Variants of a minibinder against a Burkholderiales thioredoxin

The target was the thiol reductase thioredoxin from Burkholderiales.

Target sequence: MPSLNSDKKSWWMLCLCAEWCNVCRALRPEFESLATDWPHIRFAWVDVEDEEALVGELEIETFPTLLIGDADEVRFLGPVQPRAQVLARLLAGLTSGDGVALDDSLALAALKAVIQSRG

Starting minibinder sequence: NKRPRLPWDESDERILERVRQVLSREYGFEAEKVDIFMVQQGEGNVWQAGFFYEGRIYIYIVELPQ

All structures and binding effects described here were predicted computationally, and none was measured.

The first mutant, F37H, changed a residue on the binder's first strand that lay against target Phe76, Val86 and Leu90 and hydrogen-bonded backbone to backbone with Gln81. It was a far poorer predicted binder, so the starting design remained the current lead. No reliable complex emerged, probably because the smaller, polar ring suited this hydrophobic patch badly.

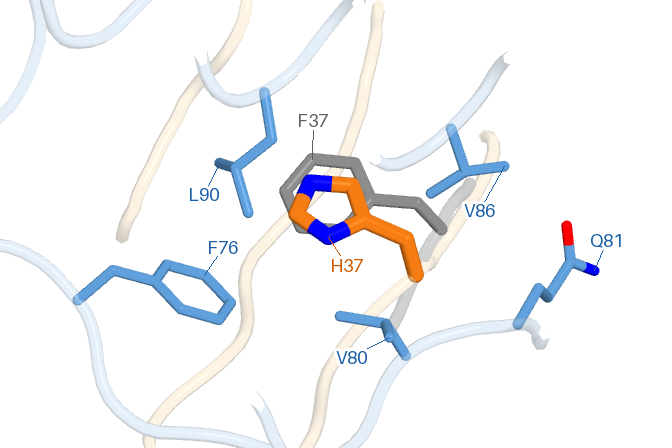
F37H is shown with the old side chain in gray, the new one in orange, and target Phe76, Val80, Gln81, Val86 and Leu90 in blue. Throughout, dashed lines are the polar contacts of just the one model drawn; some don't hold up in repeat predictions, and the text doesn't count them.

The next mutant combined F37Q, at that same patch, with R56K, where the binder's arginine formed a salt bridge to target Asp98. Predicted binding was far poorer, with no dependable placement. Lysine kept the charge, so I suspected the polar glutamine, although the changes were not separated.

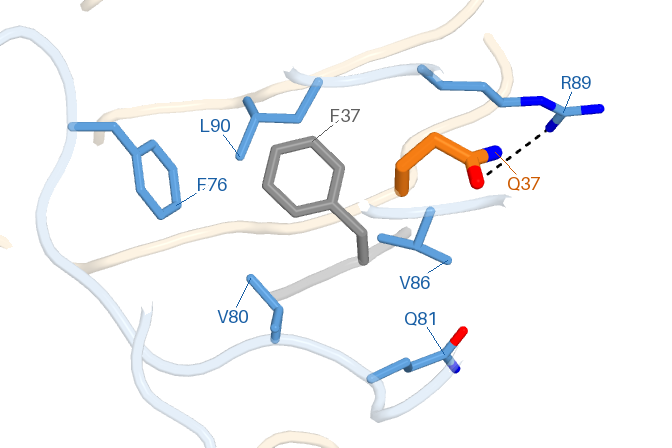
F37Q is shown among target Phe76, Val86, Arg89 and Leu90.

F37S replaced the same binder ring with a small hydroxyl side chain. This too gave a far poorer predicted binder. Its position on the target was uncertain, and serine presumably left the hydrophobic patch uncovered.

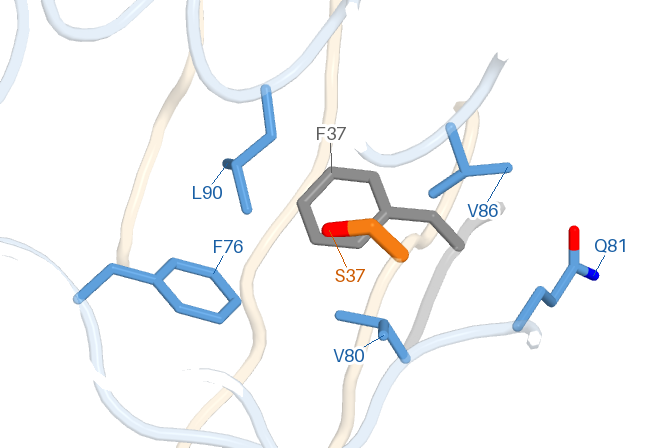
F37S is shown facing target Phe76, Val86 and Leu90.

R3F and I57Q came together. Binder Arg3, in the N-terminal loop, rested on target Trp20, while Ile57, on the third strand, touched target Leu90, Gly93 and Asp98. The mutant was a far poorer predicted binder and had no convincing pose. A polar amide against the target helix may have been costly, though the loop change could also have contributed.

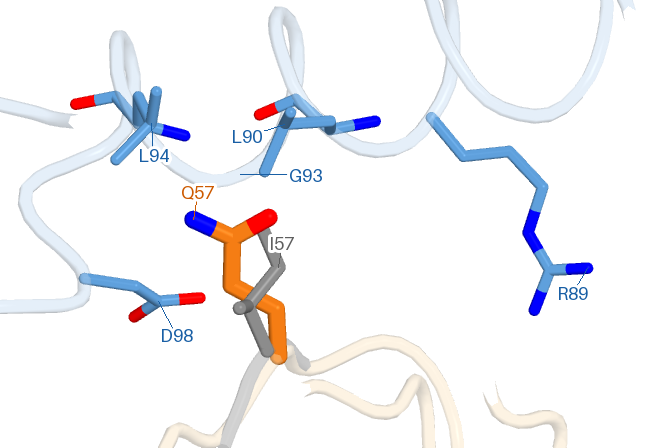
I57Q is shown beside target Leu90, Gly93 and Asp98.

Q40M changed a first-strand binder residue lying against target Pro79. Predicted binding was about the same, and the change was not kept. Methionine touched the same proline, suggesting that this contact did not need an amide.

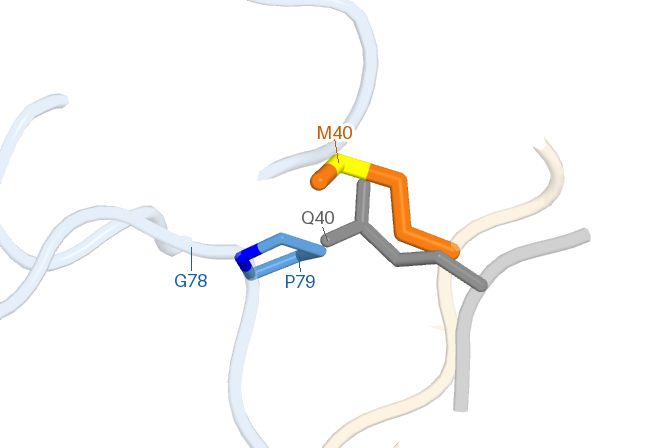
Q40M is shown next to target Gly78 and Pro79.

P4M was paired with F52T. Binder Pro4 nestled against target Trp20, Glu61, Thr62 and Phe63, and Phe52, on the binder's second strand, covered target Val86, Arg89 and Leu90. The result was a far poorer predicted binder that could not be placed reliably. Lost loop rigidity, lost hydrophobic bulk or both could have been responsible.

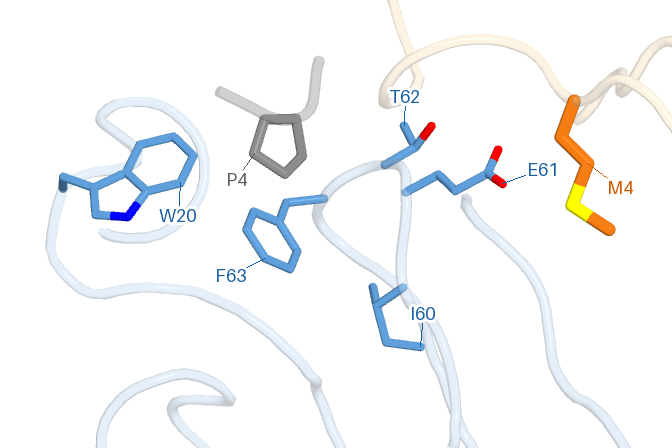
P4M is laid onto the earlier design's pose, near target Trp20, Glu61, Thr62 and Phe63.

F52I with R56H altered that same helix-facing ring and the binder arginine paired with target Asp98. This was a poorer predicted binder. Ile52 still reached target Arg89 and Leu90 but missed Val86, as binder Phe37 now did, and His56 offered Asp98 a hydrogen bond in place of the salt bridge. These losses apparently outweighed a new salt bridge from binder Glu13 to target Arg83.

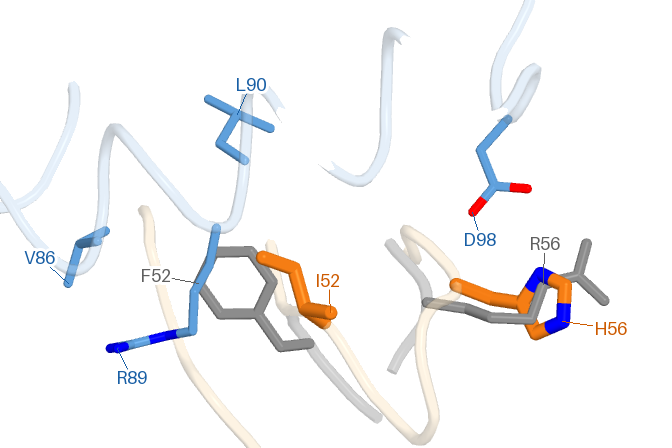
F52I and R56H are shown with target Val86, Arg89, Leu90 and Asp98.

R3I and I57V revisited the binder residues touching target Trp20 and the Leu90, Gly93 and Asp98 surface, respectively. The pair made a better predicted binder and became the current lead. Ile3 had no consistent contact in this model, Val57 preserved its predecessor's contacts, including a backbone hydrogen bond to Asp98, and binder Phe37 additionally reached target Val80. The sheet may have seated more snugly, but neither change could be credited alone.

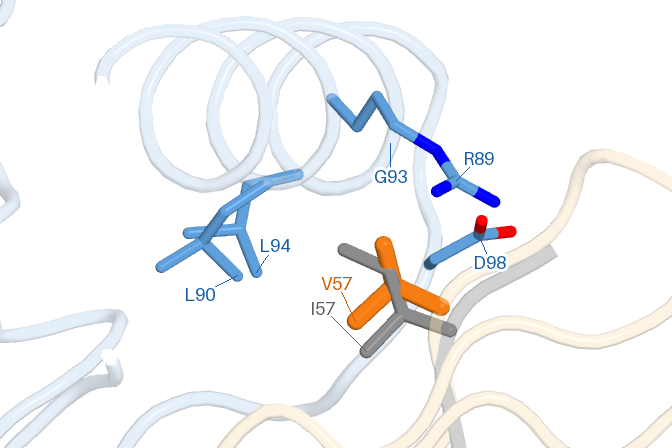
I57V is shown against target Leu90, Gly93 and Asp98.

On that background, F52I was combined with I59Y. Binder Phe52 lay on the target helix around Leu90, and binder Ile59 touched target Phe76. Predicted binding was far poorer, and no trustworthy complex formed. Since the earlier F52I mutant had retained a pose, crowding by tyrosine seemed plausible, although the backgrounds differed.

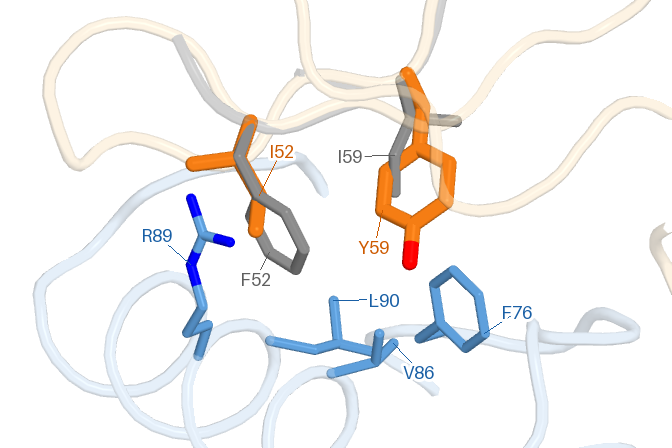
F52I and I59Y are laid onto the earlier design's pose, with target Phe76, Val86, Arg89 and Leu90.

F37R put a charge where the binder's ring now met target Phe76, Val80, Val86 and Leu90. It was a far poorer predicted binder, again without a credible pose. Like histidine, glutamine and serine, arginine probably could not reproduce the ring's nonpolar packing.

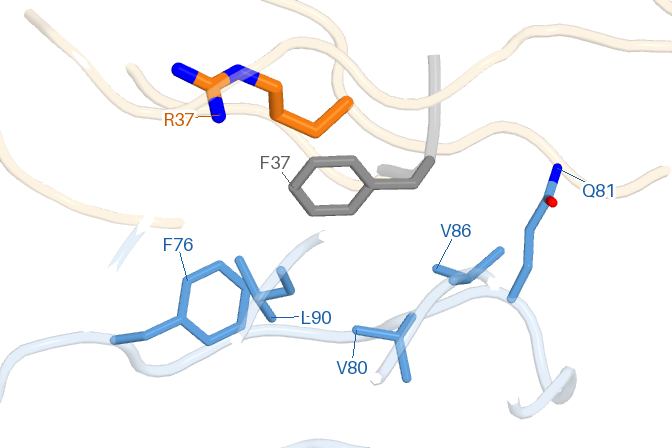
F37R is shown amid target Phe76, Val80, Val86 and Leu90.

W8L changed a binder loop residue that, in the current lead, touched target Thr62, Val80, Gln81 and Pro82 and shared a backbone hydrogen bond with Phe63. A poorer predicted binder resulted. Leucine only grazed Thr62 and Gln81, suggesting that the broad indole was needed to span these target loops.

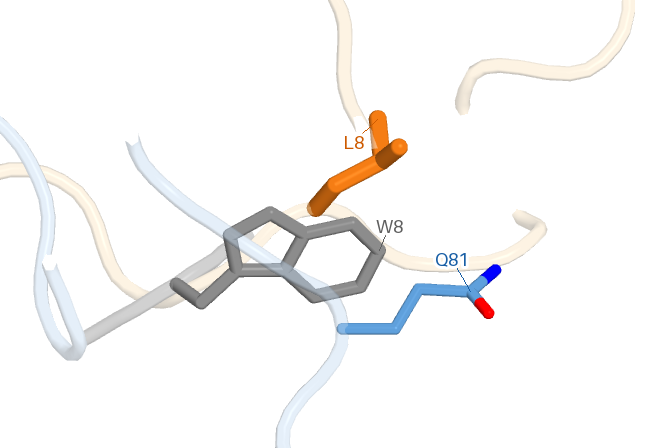
W8L is shown near target Gln81, with the old binder laid onto the new pose.

L6R came next, at a binder loop position whose backbone hydrogen-bonded to those of target Glu61 and Phe63. This mutant was a far better predicted binder and took over as the current lead. Arg6 kept those bonds and leaned on target Thr62. Elsewhere, binder Arg5 and Asp35 gained salt bridges to target Glu49 and Arg83, respectively, and binder Glu13 hydrogen-bonded to target Gln81. A positive side chain near acidic Glu61 may have helped settle the loop.

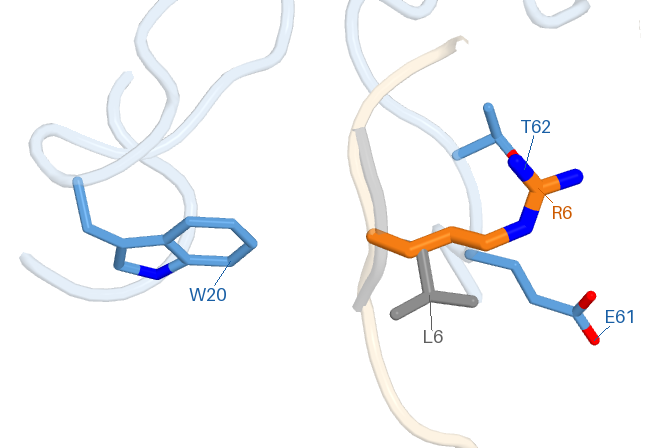
L6R is shown with target Trp20, Glu61 and Thr62.

I3Y was then tried with Q48R. Binder Ile3 by now touched target Glu61, whereas Gln48, on the second strand, had no regular partner. The mutant was a better predicted binder, and both changes entered the current lead. Tyr3 stayed against Glu61, and Arg48 hydrogen-bonded to the backbone of target Leu77. Either arginine's reach or tyrosine's broader face might have explained the gain.

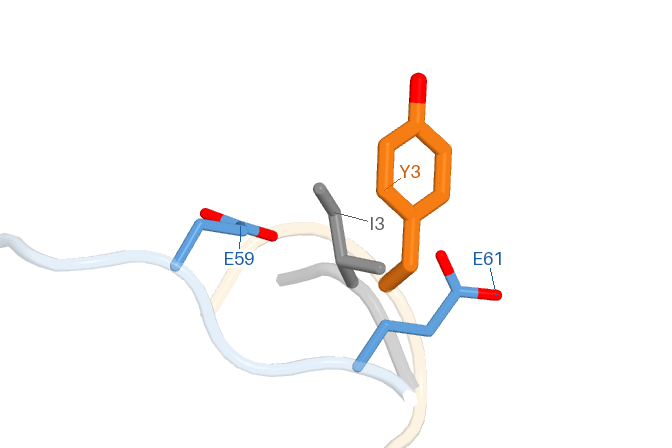
I3Y is shown beside target Glu59 and Glu61.

P4A and R5D changed neighbors in the binder loop. Pro4 now only brushed target Glu61, but Arg5 lay against target Trp20, Val48 and Phe63, paired with Glu49 and hydrogen-bonded to the Ile60 backbone. The mutant was a poorer predicted binder. Asp5 scarcely reached Trp20, and although Ala4 made backbone bonds to target Ile60 and Glu61, binder Arg6 lost its own. A short acidic residue near Glu49, perhaps with the freer backbone, seemed to have rearranged the loop.

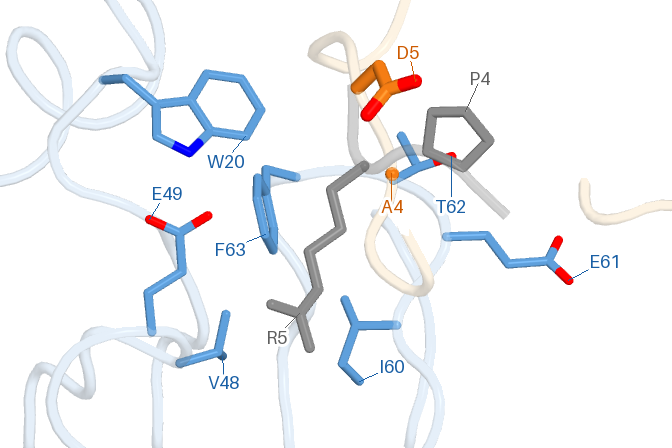
P4A and R5D are shown with target Trp20, Glu49, Ile60, Glu61 and Phe63.

R56E with I59V reversed the binder charge facing target Asp98 and shortened the side chain on target Phe76. Predicted binding was essentially unchanged, and the current lead stayed. Val59 still touched Phe76, while binder Glu56 and Val57 no longer engaged Asp98, suggesting that this edge of the interface was dispensable here.

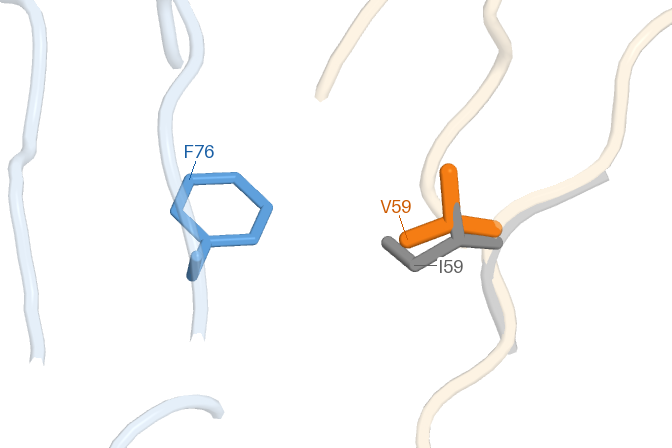
I59V is shown against target Phe76.

I36V was combined with V57I. Binder Ile36 skimmed target Gln81 and Arg83, and binder Val57 sat on target Leu90, Gly93 and Asp98. This was a comparable predicted binder, and neither change was kept. Val36 only grazed Gln81, while Ile57 added target Leu94, so position 57 appeared to accept either branched hydrophobe.

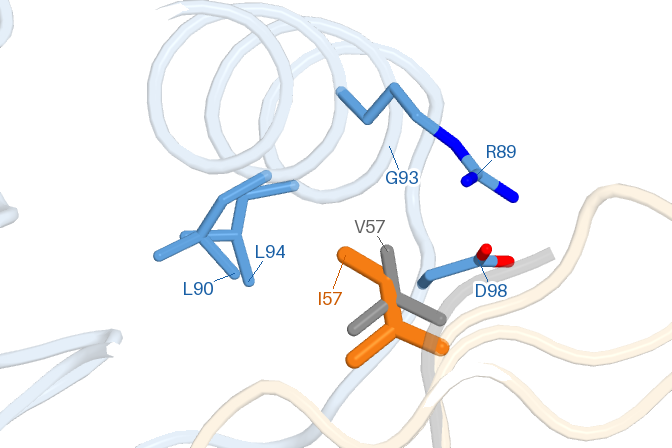
V57I is shown with target Leu90, Gly93, Leu94 and Asp98.

The best design overall carried R3Y, L6R, Q48R and I57V relative to the start. It was a far better predicted binder than that design, with a confidently modelled interface.

Final sequence: NKYPRRPWDESDERILERVRQVLSREYGFEAEKVDIFMVQQGEGNVWRAGFFYEGRVYIYIVELPQ

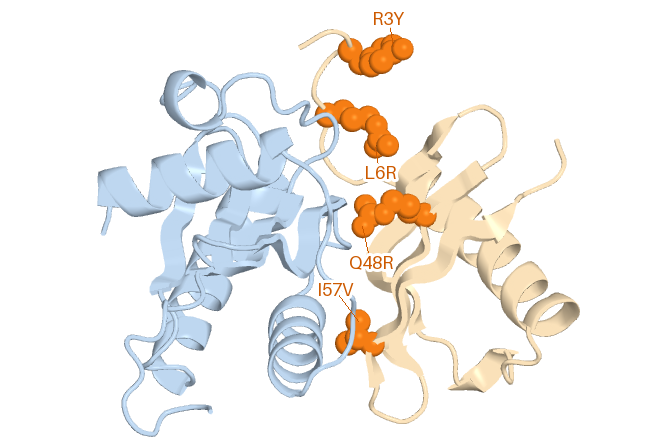
The whole final complex is shown with the target in pale blue, the binder in pale orange and the side chains that differ from the start as orange spheres.

The predictions favored a hydrophobic sheet face over target Phe76, Val80, Val86 and Leu90. Binder Phe37 was central, and every polar or charged replacement tried was far poorer. Phenylalanine at 52 and valine or isoleucine at 57 and 59 completed this face, though that evidence came from paired changes. Mutants with smaller residues at 52, glutamine at 57 or tyrosine at 59 all lost predicted binding, whereas positions 40 and 56 appeared more forgiving.

In the binder's loop, the predictions favored a large aromatic at 8 and arginines at 5 and 6, which in the final model formed salt bridges with target Glu49 and Glu61, respectively. Binder Tyr3 and Arg48 were favored as a pair. The changes to avoid here were shrinking Trp8 and combining an acidic residue at 5 with loss of Pro4, each of which disturbed the loop's backbone pairing with the target stretch from Glu61 to Phe63.